# Reading the surface of an SSCRP protein with a minibinder

The surface we are looking at today is a patch of short strands framed by loops, on an SSCRP protein from Sordariomycetes fungi. Hydrocarbon side chains, exposed backbone and charged groups lie close together there. Our starting design, a 92-residue minibinder, covered it with its first and third helices and the loop that follows the first helix.

Here is the target: MHFTSSIAQAILCLSVTVNASIAIGNQIREGKSHFNVAWVEGVSPCQGDVEIALESSKLCNQNFQLNGESYYLVGCTDPNTGYAQKPQRLRRVKDNSLYGTCAPVSKKTINCKGSTHDVVKRYICG

And here is the starting binder: QTLFEAFMDMFDDEDGRIDFQAGQQFLQQLQQLLQQQQQQQQQGQQGLSAEEREDLEEIAEAIRIRMKLGDLSEEERRMLMEMYREIERILA

A model of the two together, with the target as the first chain:
């Protein structure tokens, strides 16, 4: 069991980010999806998420502001709805530089007590 | 279809889990790319376009991101690790 404990500590250390990743997902309000949202990975989205677009709208090429900087996603595939959009890259609006690449993640619902919505995590960028 | 698009297509649209059949097809595509690169280098030609190199670097980064999250099954981890190793060989 000692070897297993050491592996678990190493995994936790590797999950500590040097640069903030930006999480992408969607809101669920009263059991229904509403907005596609972004937030800083490691910070609760329950009050810290920002709206990108309505779930029925295109996720890519929509400017959103997070921590005082504006970003947009690119490379969404068809169909352009919900979690099927599969954004590829996150870019900065000011100079169109690459902030980071996106990867899909296992769906996880974040329950937000005392908030107007829960959040479902779909992607990580950066 | 780009290499990055092919990589992204292996993830299920509904739950984000890796579709094993699609993952094996992408691995085969990487293996074929490695063989083509080795043949072109033997003939003194460039092996990768700039776009292919950029996509492979971005795919490698996406794999590292998924490994850090710790949400992969053992099978998914092994498949992504194999893809990562193939990409390293191609970029070497």
């Amino acid at each position: 069991m000692h070897f297993t404990s050491s592996i678990a500590q190493a995994i936790l250390c590797l999950s500590v980010t040097v640069n903030a990743s930006i999480a992408i997902g969607n809101q669920i309000r009263e059991g229904k999806s509403h907005f596609n949202v972004a937030w800083v990975e490691g910070v609760s989205p329950c009050q810290g998420d920002v709206e990108i677009a309505l779930e029925s709208s295109k996720l890519c090429n929509q400017n959103f502001q997070l921590n005082g900087e504006s970003y947009y996603l690119v490379g969404c595939t068809d169909p352009n709805t919900g979690y099927a959009q599969k954004p590829q890259r996150l870019r900065r609006v000011k100079d169109n530089s690459l902030y980071g690449t996106c990867a899909p993640v296992s769906k996880k619902t974040i329950n937000c007590k005392g908030s107007t919505h829960d959040v479902v995590k779909r992607y990580i960028c950066g | 279809q780009t290499l990055f698009e092919a990589f992204m297509d292996m993830f299920d649209d509904e739950d984000g889990r890796i579709d094993f059949q699609a993952g094996q097809q992408f691995l085969q595509q990487l293996q074929q790319l490695l063989q083509q690169q080795q043949q072109q280098q033997q003939q003194g030609q460039q092996g990768l376009s700039a776009e292919e190199r950029e996509d492979l670097e971005e795919i490698a980064e996406a794999i590292r991101i998924r490994m850090k999250l710790g949400d992969l099954s053992e099978e998914e981890r092994r498949m992504l690790m194999e893809m990562y190793r193939e990409i390293e060989r191609i970029l070497a």

Every structure here was modeled rather than measured, so each effect on binding is a prediction. A script chose the mutations, and each variant was compared with the best design up to that point, which I will call the reference.

## The K107 edge and the helices over the strands

We begin with D15G. In the binder's loop, D15 made a backbone-to-backbone hydrogen bond with the target's K107. Predicted affinity was lower, and the variant had no reliable pose. Glycine can make the same backbone bond, so my inference is that its extra flexibility left the loop less ready to do so.

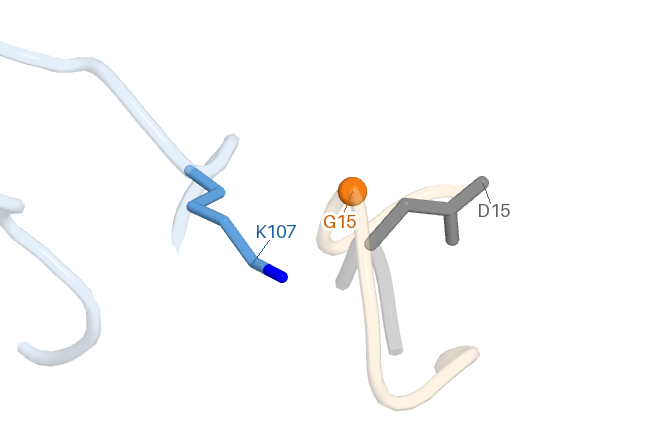
D15G beside the target's K107, with the old side chain in gray, the new one in orange and target residues in blue. Dashes in these pictures mark polar contacts in a single prediction; the discussion ignores those that don't recur across predictions.

A62L enlarged an alanine on the third helix that only grazed the target's T101, C102 and A103. The mutation was computed to be unfavorable. No convincing placement emerged, perhaps because the helix lay too close to that strand to admit a leucine.

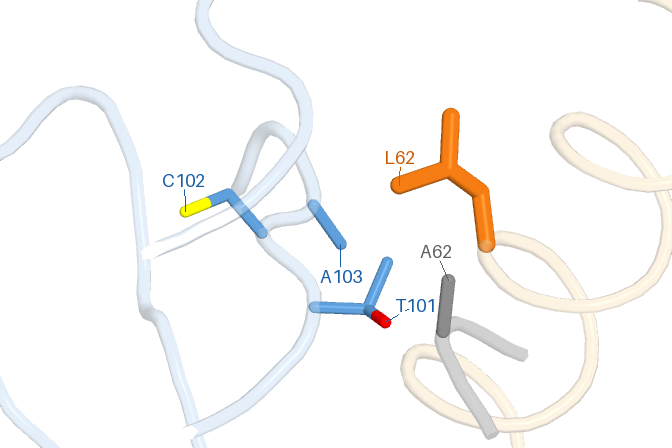
A62L with the target's T101, C102 and A103.

Over on the first helix, F4I replaced a phenylalanine that rested against the target's Q88. This variant came out with lower predicted affinity and an uncertain pose. Isoleucine is also hydrophobic, but it is shorter and branched, and may have been a poor substitute for the flat ring.

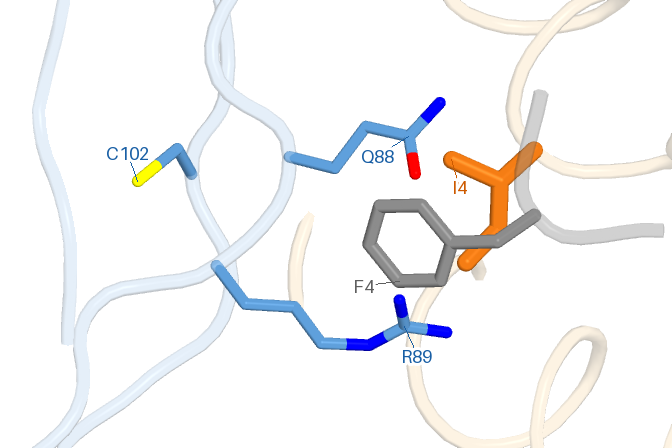
F4I with the target's Q88, R89 and C102.

A62M returned to the alanine facing the target's T101 through A103, this time with a flexible, unbranched side chain. It too was computed to be unfavorable, and the binder could not be placed with confidence. Taken with leucine, this suggests that size was the difficulty, whatever the shape.

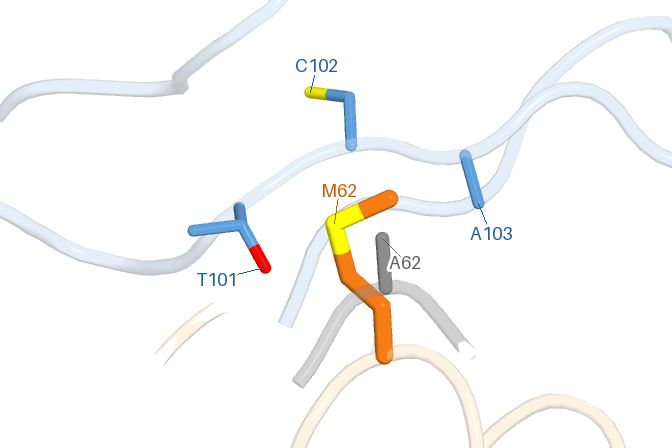
A62M with the target's T101, C102 and A103.

One turn along the helix came I65F, where the isoleucine lay against the target's I124 and G126. Predicted affinity was about unchanged, so the reference stayed. The pose was doubtful, however, and I would hesitate to conclude that a ring fits there.

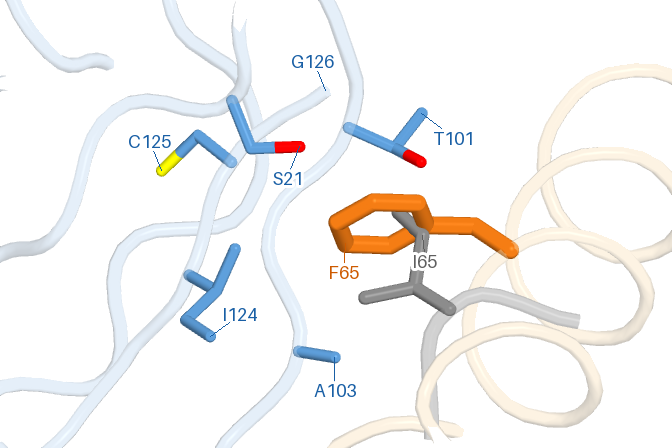
I65F among target residues including A103, I124 and G126.

## Around V105, S106 and Q88

G16M added a side chain to a loop glycine that just brushed the target's V105. The computed effect was essentially neutral, and the mutation was not kept. Methionine settled against the target's P104, V105 and Y123. Elsewhere, the binder's D55 and E58 gained hydrogen bonds to the target's Q88, while the binder's R66 lost its packing against A103. There was evidently room here, but filling it with a hydrophobic group seemed to buy little.

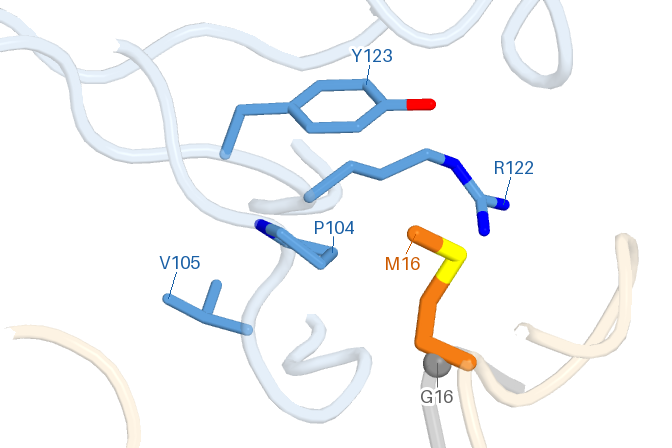
G16M with the target's P104, V105, R122 and Y123.

D71Q removed the charge from an aspartate in the loop after the third helix, which lightly touched the target's V105 and S106. Predicted affinity fell. With no dependable pose to inspect, I can only suggest that the short, acidic side chain suited this lysine-bearing stretch of the target better.

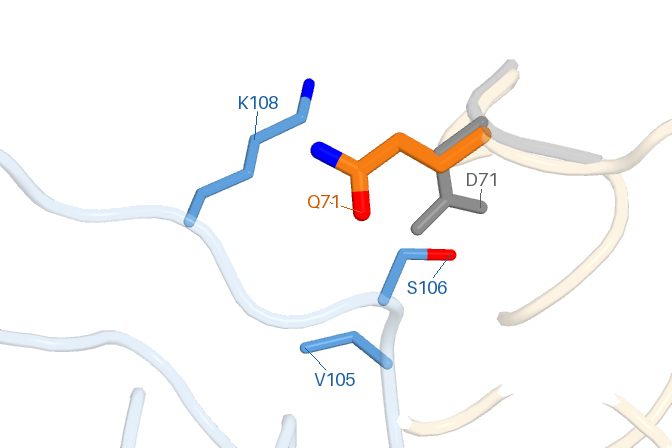
D71Q, laid onto the earlier design's pose, near the target's V105, S106 and K108.

K68Y changed a third-helix lysine that had no persistent contact with the target. The computed effect was unfavorable, and the model did not settle on a pose. The contacts offer no explanation for this one.

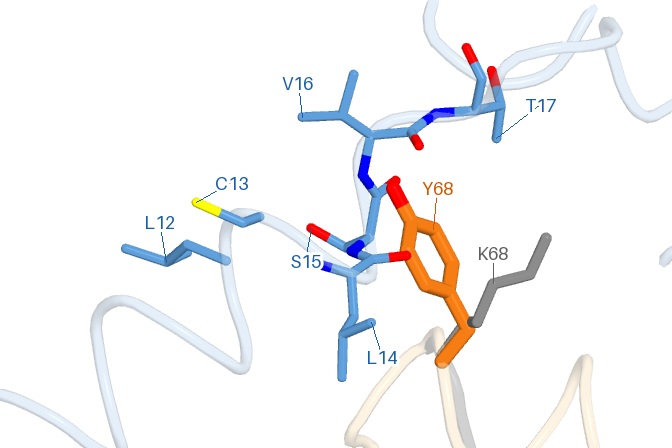
K68Y, laid onto the earlier design's pose, with target residues L12 through T17.

With E5Y we return to the first helix, where the glutamate only skimmed the target's Q88. Here the predicted affinity was lower, again without a trustworthy placement. A bulky ring may have been awkward at this polar edge, although so light a starting contact tells us little.

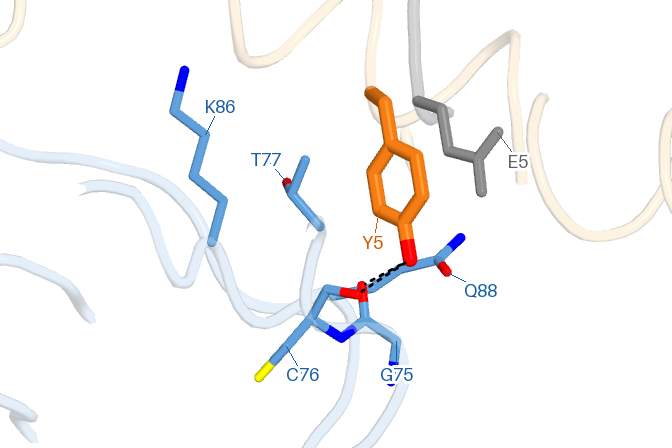
E5Y near target residues including T77, K86 and Q88.

## The loop after the first helix

E14Q neutralized a loop glutamate that was in glancing contact with the target's K107 and R122. Predicted affinity hardly moved, and we stayed with the starting design. Glutamine touched the same residues just as lightly, suggesting that the negative charge was dispensable.

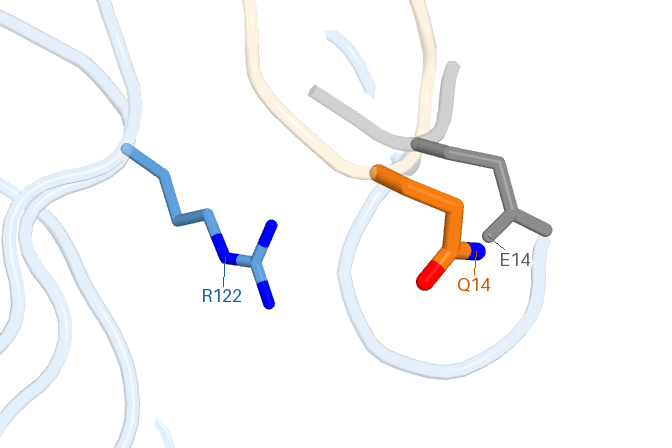
E14Q beside the target's R122.

G16N revisited the glycine at the fringe of the target's V105. Predicted affinity was higher, and this variant became the reference. The asparagine packed against the target's P104 and hydrogen-bonded to the backbone of V105 and R122. The binder's E58 also gained a hydrogen bond to Q88, and its D71 one to S106, while R66 lost its packing on A103.

Now compare methionine. It also reached P104 and brought the same changes in E58 and R66, with no predicted gain. The likely difference is asparagine's amide, which can donate and accept hydrogen bonds and so pair with exposed target backbone.

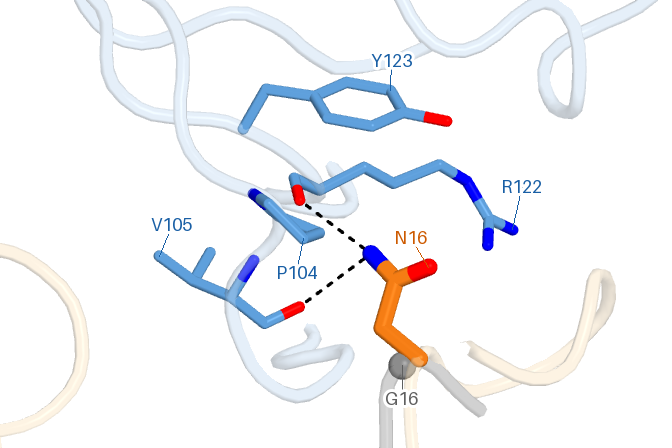
G16N with the target's P104, V105, R122 and Y123.

On that background, F11Y added a hydroxyl to a loop phenylalanine that lay on the target's P104 and made a backbone hydrogen bond to K86. The mutation was computed to be unfavorable, and the pose became unreliable. Aromatic rings pack well against proline, but this site may have offered neither space nor a partner for the hydroxyl.

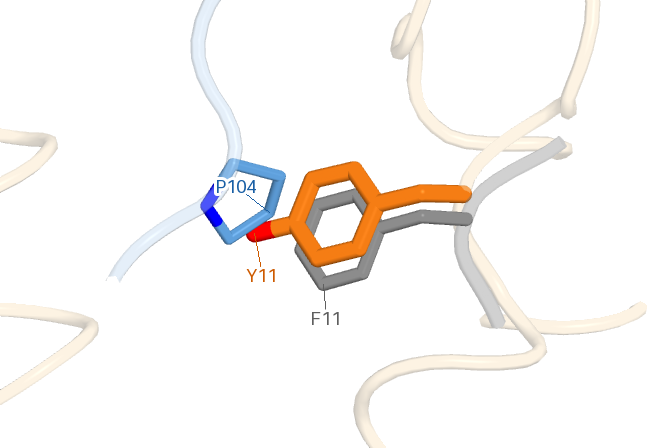
F11Y beside the target's P104.

D13R reversed a charge in the same loop. The aspartate had packed against the target's A84 and formed a salt bridge with K86. Predicted affinity was much higher, and the variant took over as the reference, now carrying G16N and D13R.

The arginine formed a salt bridge with the target's D78 and lay against N80 and A84. Meanwhile, the binder's D9 picked up a salt bridge with K86, and its F11 lost the backbone hydrogen bond to that lysine. Arginine's length probably let it reach a new acidic partner and pack along the way, while another aspartate attended to K86. So an existing salt bridge need not be the best use of a position.

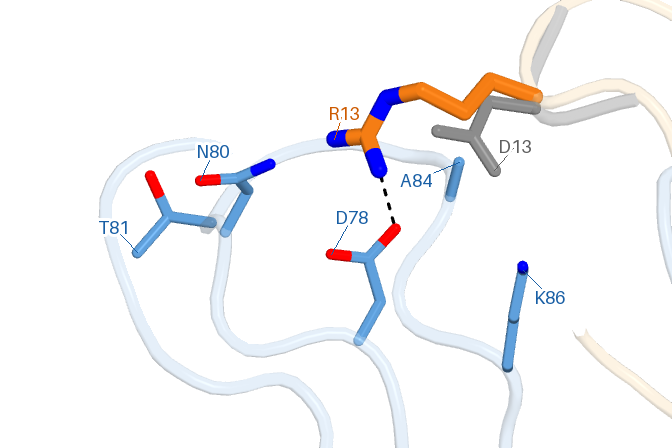
D13R with the target's D78, N80, T81, A84 and K86.

E14K reversed the charge next door, where the glutamate now made a backbone hydrogen bond to the target's R122. This lowered the predicted affinity. Lysine kept that bond, so the contacts do not account for the drop. Since neutral glutamine had been tolerated earlier, the likely trouble was adding positive charge near the target's K107 and R122.

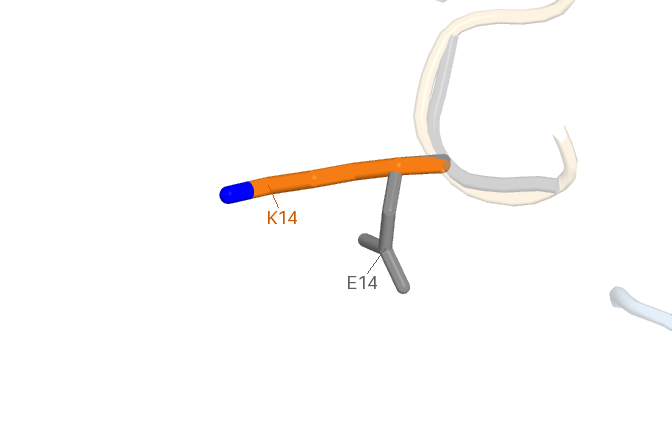
E14K, with the old binder laid onto the new pose and no target residue close enough to be drawn.

## The helix ends and their neighbors: E41, P104 and Q88

L69Y took us to the end of the third helix, where the reference's leucine leaned on the target's V105. The mutation was computed to be favorable and joined G16N and D13R in a new reference. Tyrosine packed against the target's E41 and I124 instead. The binder's R66 lost its packing on P104, and D71 lost hydrogen bonding to S106. Presumably the longer side chain made up for this, with its ring suiting the isoleucine and its polar tip tolerating the glutamate.

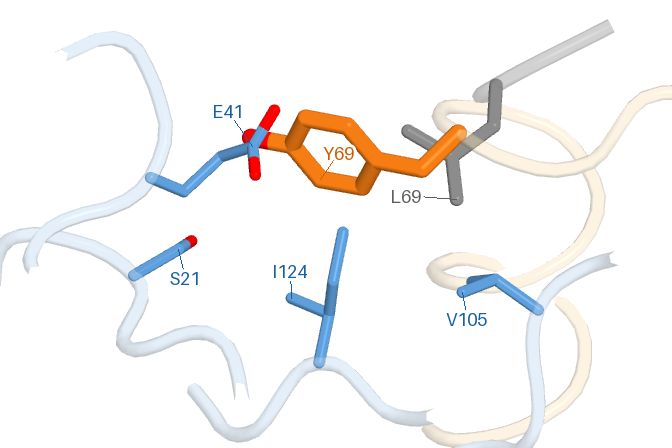
L69Y with the target's S21, E41, V105 and I124.

F11Y then came up again, in a binder whose F11 still rested on the target's P104. Predicted affinity was lower on this background too. This time there was a pose, and tyrosine still packed on the proline. No lost contact explains the result, but both variants fit the idea that a hydroxyl was unwelcome there.

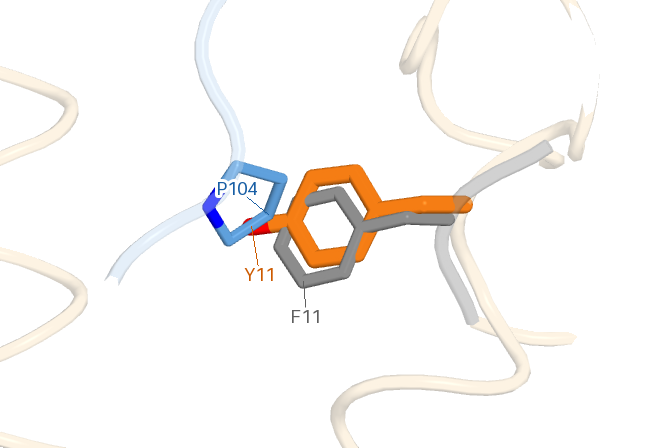
F11Y on the later reference, beside the target's P104.

F4Y made the same chemical change on the first helix, where phenylalanine now touched both Q88 and T101 of the target. It was computed to be unfavorable. Tyrosine held on to Q88 but lost T101, perhaps because the hydroxyl displaced the ring. Together with isoleucine, this points to a site matched to phenylalanine's shape.

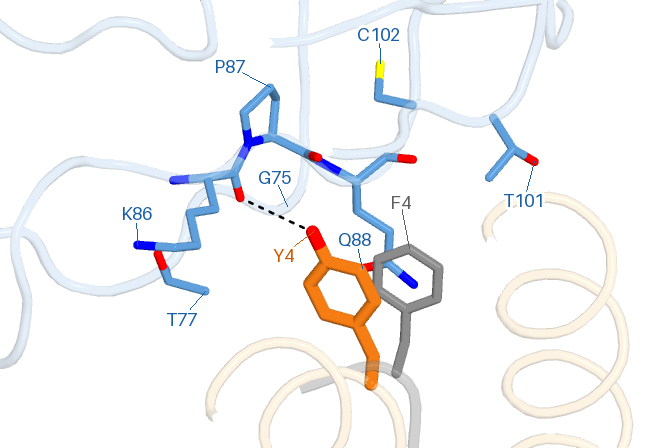
F4Y among target residues including K86, Q88 and T101.

Y69I put a shorter, branched side chain in place of the tyrosine lying against the target's E41 and I124. The predicted affinity dropped. Isoleucine fell back to V105, much as leucine had, and the binder's D71 packed against S106 and regained a hydrogen bond to it. Both aliphatic residues thus trailed tyrosine, which suggests that its reach to E41 and I124 was worth more than that hydrogen bond.

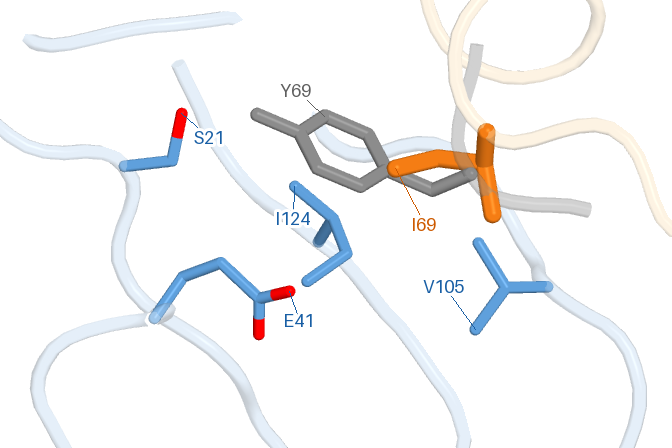
Y69I with the target's S21, E41, V105 and I124.

## The whole interface

The best design carried D13R, G16N and L69Y. Its predicted affinity was much higher than that of the starting binder, and its interface was modeled with confidence.

Here is its sequence: QTLFEAFMDMFDREDNRIDFQAGQQFLQQLQQLLQQQQQQQQQGQQGLSAEEREDLEEIAEAIRIRMKYGDLSEEERRMLMEMYREIERILA

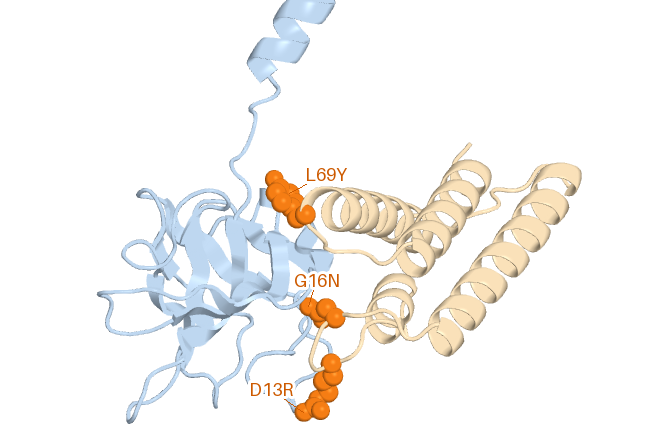
The final complex, with the target in pale blue, the binder in pale orange and the side chains that differ from the start as orange spheres.

So what does this target want? In the binder's loop, the predictions favored arginine at 13 to reach the target's D78, and asparagine at 16 to pair with the backbone of V105 and R122. They favored keeping aspartate at 15, whose backbone met K107, and an acidic or neutral side chain at 14.

For packing, they favored phenylalanine at binder position 4 against the target's Q88 and T101, phenylalanine at 11 against P104, and tyrosine at 69 against E41 and I124. Small alanine suited position 62, over A103, and phenylalanine offered no predicted gain over I65. The final model also had the binder's M8 on K86 and P104, E54 and E58 paired with R89, and R17 and R66 hydrogen-bonded to S106, though none of those binder positions was varied.

The predictions argued against extra bulk at 62, glycine at 15, lysine at 14, glutamine at 71, isoleucine at 4 or 69, and tyrosine at 4, 5, 11 or 68. Several of those warnings came without a reliable pose, so their reasons remain tentative. Overall, the models favored keeping the close-fitting helix contacts and choosing side chains that reach the target's exposed backbone and the acidic residues at its rim.